# Mutating a minibinder against a putative bacterial signal-transduction protein

The target is a putative bacterial signal-transduction protein containing cAMP-binding and CBS domains.

Target sequence: MQVRQVMTNDPVCCTPDTNLRDVAAMMVEYDCGSVPVVENYDNMRAVGVVTDRDITVRTVAAGKNPLECCAQDAMTDTVVSISPEADLMDAIRLMEETKVRRLPVTSANGAVVGMVAQADVIRNVDNEDAGLVVREVSRPTDGPNEVNQDVRHDS

Starting minibinder: ETERVLRRVRQYNRFPGRDLDEFIRSQGGEITRDDRHNYETVKIFRKQLERVLETERDPERRRELREMIDDFEEFERAYEERERRQ

Every structure and binding outcome here is a computed prediction, not a measurement.

## 1. What does alanine do at position 8?

R8A shortens the binder's Arg8, which only grazes the target's Tyr41 and Met44. Predicted binding is weaker than for the starting design, our initial baseline. The variant has no reliable modelled placement, and such faint original contacts do little to explain why.

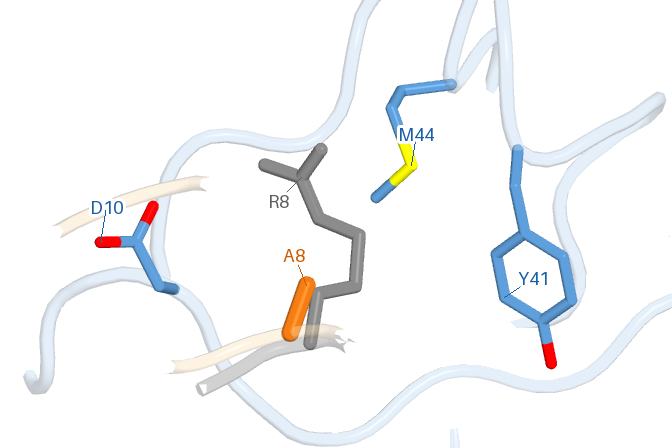
R8A overlaid on the earlier pose, with the old side chain gray, the new one orange, and target Asp10, Tyr41 and Met44 blue. Dashes in these pictures mark polar contacts in a single prediction; some don't hold up in repeat predictions, and the text doesn't count them.

## 2. How does proline compare with Gly17?

G17P replaces a binder glycine whose backbone hydrogen-bonds to the target's Asp22. The variant is predicted to bind more weakly, and its position on the target is uncertain. Proline lacks a backbone NH and restricts the chain's shape, either of which could matter.

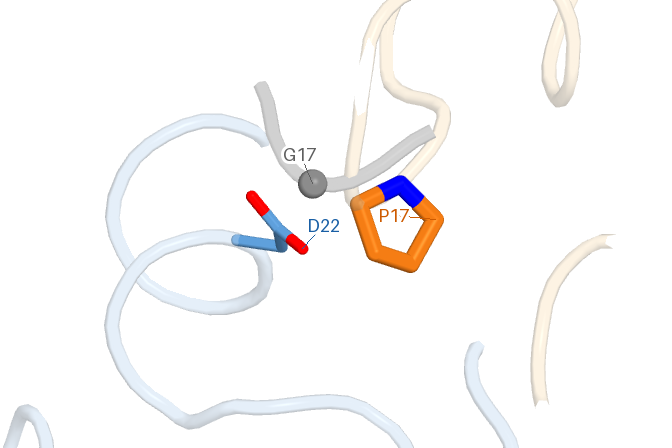
G17P beside target Asp22.

## 3. What about larger side chains at 17 and 44?

G17K changes the same glycine, while I44Y replaces an isoleucine resting against the target's Tyr41 and Asp42. Predicted binding is weaker. No dependable arrangement emerges, so crowding at either site is only a guess.

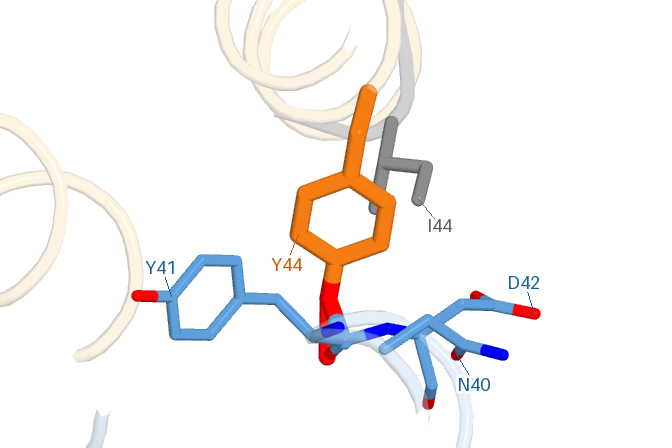
I44Y with target Asn40, Tyr41 and Asp42.

## 4. What happens with Asn15 and Glu41?

F15N removes a ring lying against the target's Asp22 and Met26, and T41E replaces a threonine touching the target's Tyr41. This pair is predicted to bind more weakly, with no clear docking position. Asparagine may cover the methionine poorly, or glutamate may be unwelcome on this acidic surface.

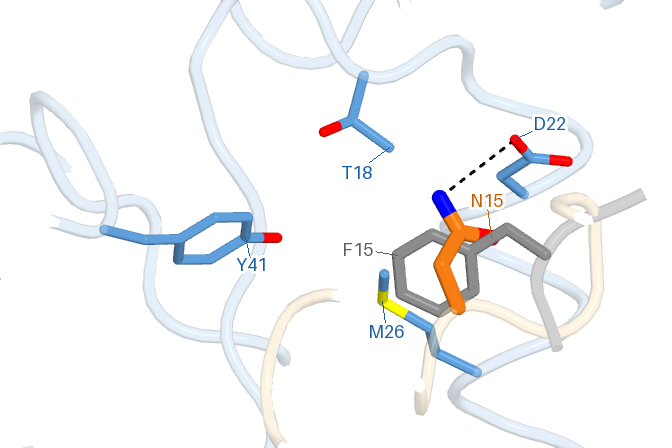
F15N with target Thr18, Asp22, Met26 and Tyr41.

## 5. And with Glu15 and Thr44?

F15E and I44T put polar groups where the binder meets the target's Asp22 and Met26, and its Tyr41 and Asp42, respectively. Predicted binding is weaker, and the complex is poorly defined. Both mutations give up hydrophobic surface, and Glu15 might also repel the target's Asp22.

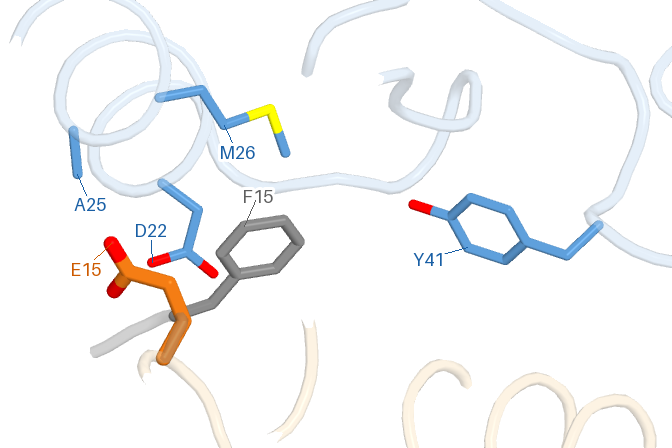
F15E overlaid on the earlier pose, near target Asp22, Ala25, Met26 and Tyr41.

## 6. What do Gln4 and Trp45 change?

R4Q neutralizes an arginine that forms a salt bridge with the target's Asp10, and F45W enlarges a ring touching the target's Tyr41. The variant is predicted to bind more weakly and cannot be placed with confidence. Lost charge or added bulk could be responsible. None of the mutations so far is kept.

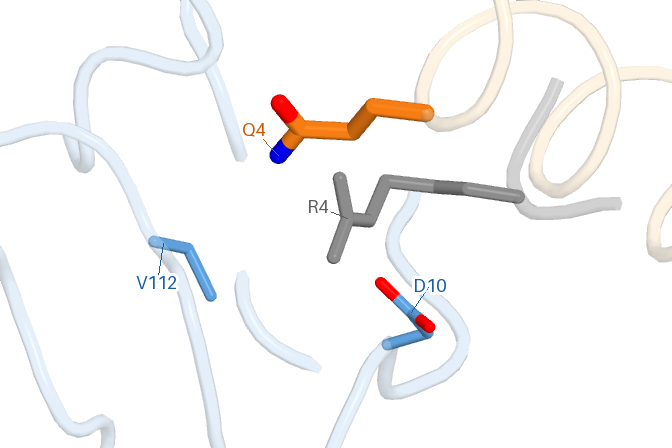
R4Q with target Asp10 and Val112.

## 7. What comes of mutating Asp19 and Arg85?

D19H and R85Q change two binder residues with no steady target contact. Predicted binding is stronger, and both enter the baseline.

His19 brushes the target's Asp22, while Gln85 stays clear. The binder's Phe15 gains contact with Glu29, although Gln11 leaves Tyr30 and Gly17 loses its hydrogen bond. Removing a negative charge near Asp22 plausibly helps, but neither mutation is tested alone.

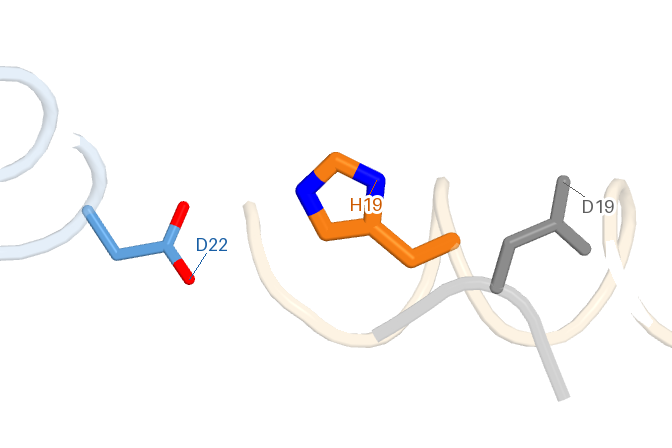
D19H beside target Asp22.

## 8. How do two asparagines fare in the second helix?

H37N replaces a histidine against the target's Asp17, and T41N replaces the threonine against its Tyr41. The variant is predicted to bind much more tightly and becomes the baseline.

Both contacts persist, and Asn37 adds a hydrogen bond to the Asp17 backbone. The binder's Tyr12 now meets Tyr41, and its Asp34 hydrogen-bonds to the target's Asn19. Small amides may seat the helix better, though the two share the credit.

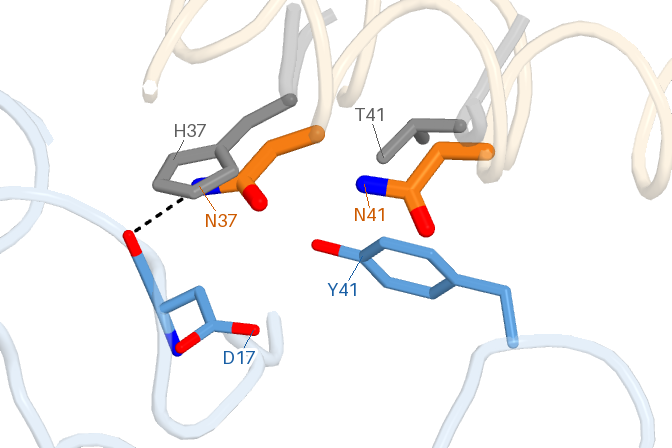
H37N and T41N with target Asp17 and Tyr41.

## 9. What does valine do at 33 and 44?

R33V replaces an arginine skimming the target's Glu68, Cys69 and Cys70, and I44V trims the isoleucine against its Tyr41 and Asp42. Predicted binding is weaker, so the baseline stands. Val33 makes no steady contact, while Val44 keeps both partners. The cost could lie in lost positive charge or slightly thinner packing.

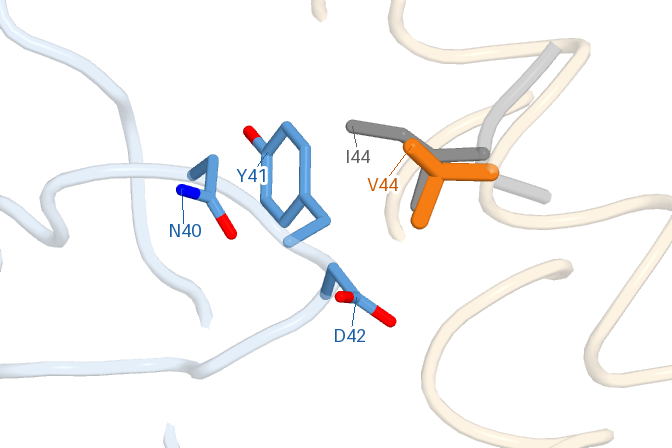
I44V with target Asn40, Tyr41 and Asp42.

## 10. How does lysine compare with Arg14?

R14K swaps the binder residue that forms a salt bridge with the target's Glu29. Predicted binding is essentially unchanged, and Arg14 stays. Lysine makes the same bridge, suggesting that either positive side chain can serve.

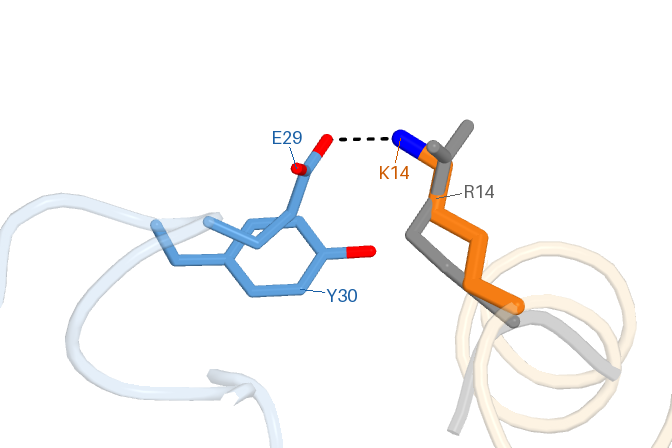
R14K with target Glu29 and Tyr30.

## 11. What follows from Leu15 and Trp41?

F15L replaces the ring now spanning the target's Ala25, Met26 and Glu29, and N41W enlarges the asparagine against its Tyr41. The variant is predicted to bind much more weakly and is dropped.

Leu15 reaches only Asp22 and Met26. Trp41 still touches Tyr41, but the binder's Asp34 loses its hydrogen bond. Reduced coverage of the target helix, or displacement by the bulky tryptophan, may be the cause.

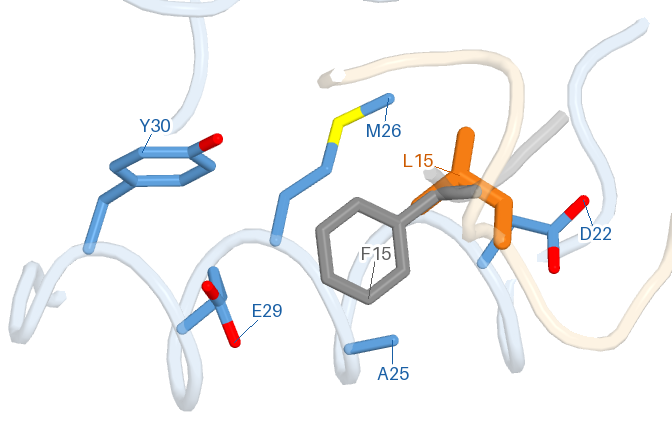
F15L with target Asp22, Ala25, Met26, Glu29 and Tyr30.

## 12. What about Phe12 and Ile15?

Y12F removes the hydroxyl from a tyrosine touching the target's Tyr41, and F15I replaces the ring over its Ala25, Met26 and Glu29. Predicted binding is stronger, and both are carried forward.

Phe12 has no steady contact, whereas Ile15 keeps all three partners and adds Asp22. Isoleucine's branched shape may suit this helical surface, though the pairing leaves that unproven.

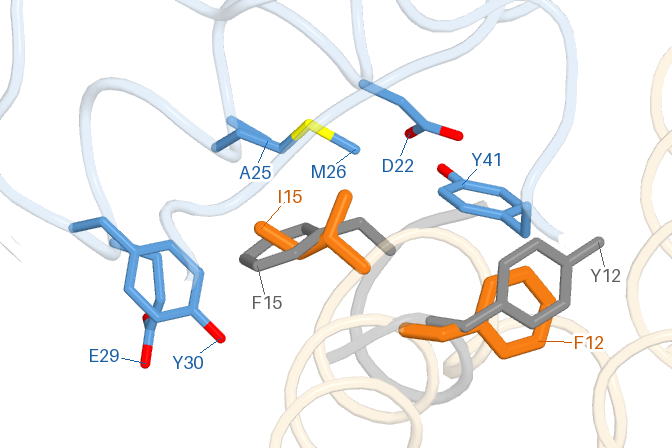
F15I and Y12F with target Asp22, Ala25, Met26, Glu29 and Tyr41.

## 13. What happens with Leu4 and Tyr48?

R4L replaces the arginine paired with the target's Asp10, and Q48Y replaces a glutamine hydrogen-bonded to the backbone of its Tyr41. Predicted binding is far weaker, so neither is kept. No trustworthy binding geometry appears. Leucine cannot form the salt bridge, and tyrosine probably cannot mimic the amide's bond.

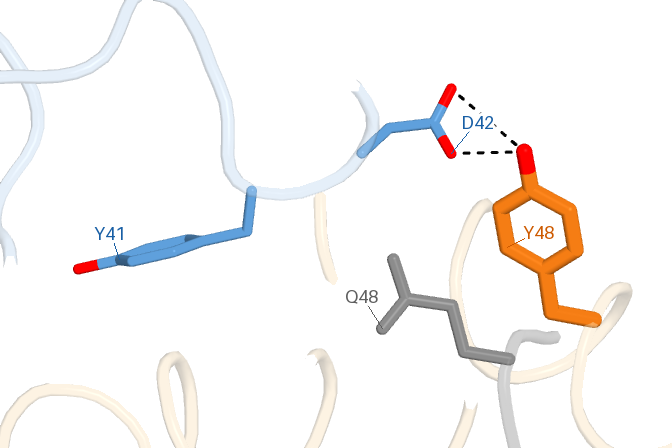
Q48Y with target Tyr41 and Asp42.

## 14. How do His11 and Tyr12 fare together?

Q11H replaces a glutamine that hydrogen-bonds to the target's Asp10 backbone and touches Val12 and Tyr30. F12Y restores the hydroxyl to a binder ring with no steady contact. Predicted binding is about the same, and the baseline holds.

His11 keeps those contacts and adds a hydrogen bond to Tyr30, while Tyr12 regains Tyr41. The binder's Arg14 also reaches Tyr30, but its Asn37 loses packing against Asp17, perhaps offsetting the gains.

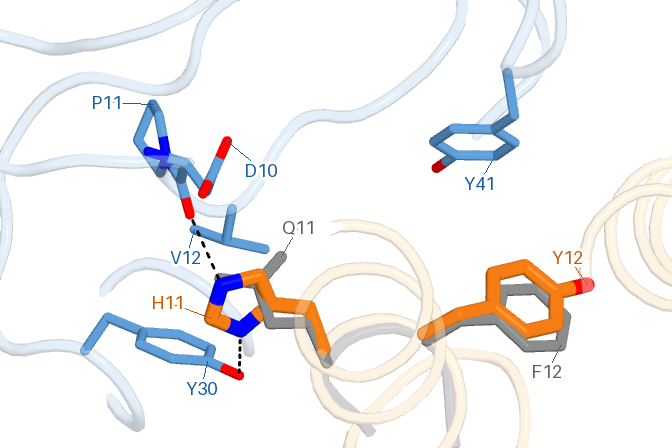
Q11H and F12Y with target Asp10, Pro11, Val12, Tyr30 and Tyr41.

## 15. What do His37 and Tyr45 change?

N37H replaces the asparagine bonded to the target's Asp17 backbone, and F45Y adds a hydroxyl to the ring against its Tyr41. The variant is predicted to bind far more weakly and is set aside. Its placement is unresolved. The result fits a preference for Asn37, as in variant 8, but the new hydroxyl could also interfere.

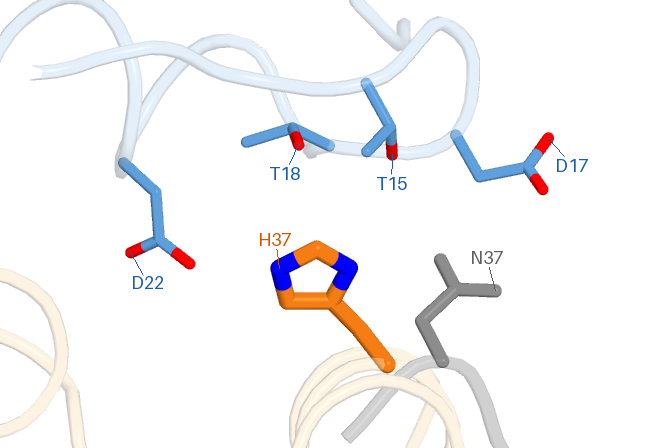
N37H with target Thr15, Asp17, Thr18 and Asp22.

## 16. How do Lys4 and Leu15 compare with the baseline?

R4K changes the binder's partner for the target's Asp10, and I15L replaces the isoleucine covering its Asp22, Ala25, Met26 and Glu29. Predicted binding is weaker, and both are discarded.

Lys4 preserves the salt bridge, but Leu15 again reaches only Asp22 and Met26. The binder's Arg8 and Gln11 lose polar links to Asp10, while its Gly17 regains the bond to Asp22. The binder may be shifting, through either mutation.

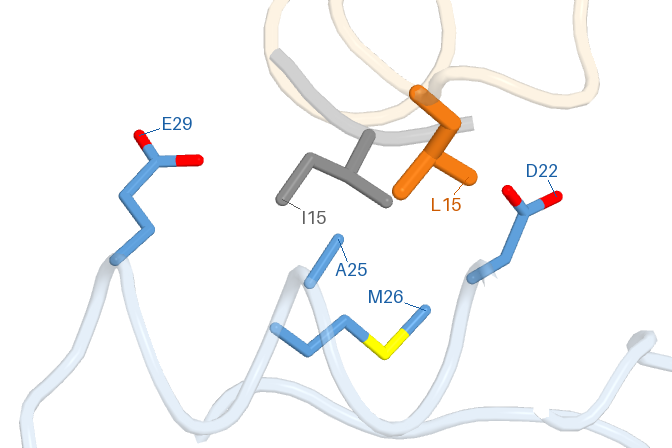
I15L with target Asp22, Ala25, Met26 and Glu29.

## 17. What does leucine do in place of Pro16?

P16L replaces a binder proline that now only skims the target's Asp22 and Met26. The variant is predicted to bind more tightly and takes over as the baseline.

Leu16 settles against Asp22, although the binder's Asp34 loses contact with Asn19. Leucine's longer reach, or a less constrained backbone, may explain the gain.

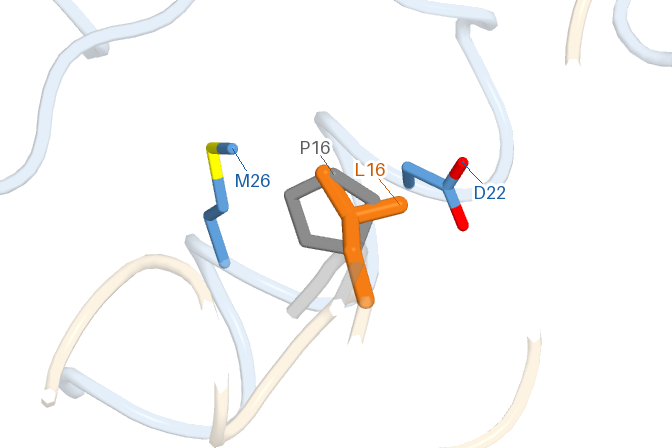
P16L with target Asp22 and Met26.

## 18. What happens with Tyr12 and Phe15?

F12Y alters a ring lightly touching the target's Tyr41, and I15F replaces the isoleucine now spanning its Asp22, Ala25, Met26, Glu29 and Tyr30. Predicted binding is much weaker, so the baseline remains.

Tyr12 meets Tyr41, but Phe15 misses Asp22. The binder's Arg8 loses its salt bridge to Asp10, and its Gln11 leaves Tyr30. Since Tyr12 was tolerated alongside His11, the ring at 15 is the likelier cause, though it is not isolated.

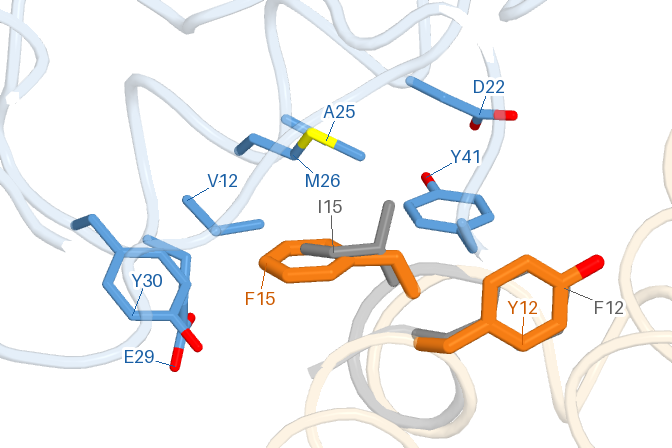
I15F and F12Y with target Val12, Asp22, Ala25, Met26, Glu29, Tyr30 and Tyr41.

## What does this target want from a binder?

The best design is variant 17, carrying Y12F, F15I, P16L, D19H, H37N, T41N and R85Q. It is predicted to bind much more tightly than the start, with a confidently modelled interface.

Final sequence: ETERVLRRVRQFNRILGRHLDEFIRSQGGEITRDDRNNYENVKIFRKQLERVLETERDPERRRELREMIDDFEEFERAYEERERQQ

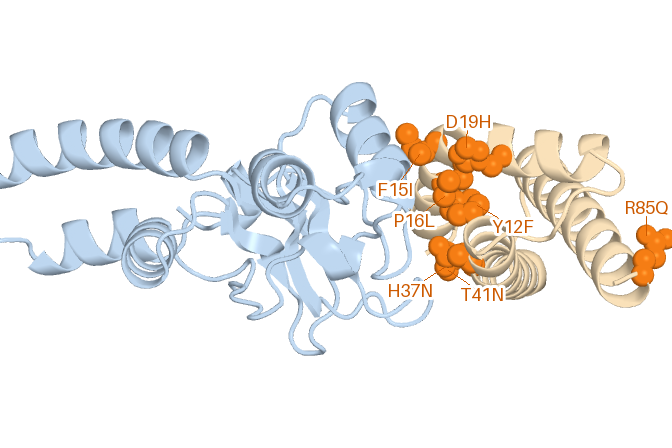
The final complex, with the target pale blue, the binder pale orange and the mutated side chains as orange spheres.

Along the binder's first helix, the predictions favor positive charge: Arg4, Arg7 and Arg8 around the target's Asp10, and arginine or lysine at 14 for its Glu29. Binder Gln11 supplies a hydrogen bond to the Asp10 backbone. Aliphatic side chains suit the target helix, with Ile15 spread around Met26 and Leu16 against Asp22, which also hydrogen-bonds to the binder's His19.

In the second helix, the predictions favor amides at 37 and 48, bonding to the backbones of the target's Asp17 and Tyr41. The binder's Asn41, Ile44 and Phe45 surround that tyrosine.

The predictions argue against alanine at binder position 8 and proline at 17. More tentatively, because these mutations came in pairs, they disfavor neutral residues at 4, polar residues, leucine or phenylalanine at 15, and larger aromatics around the target's Tyr41.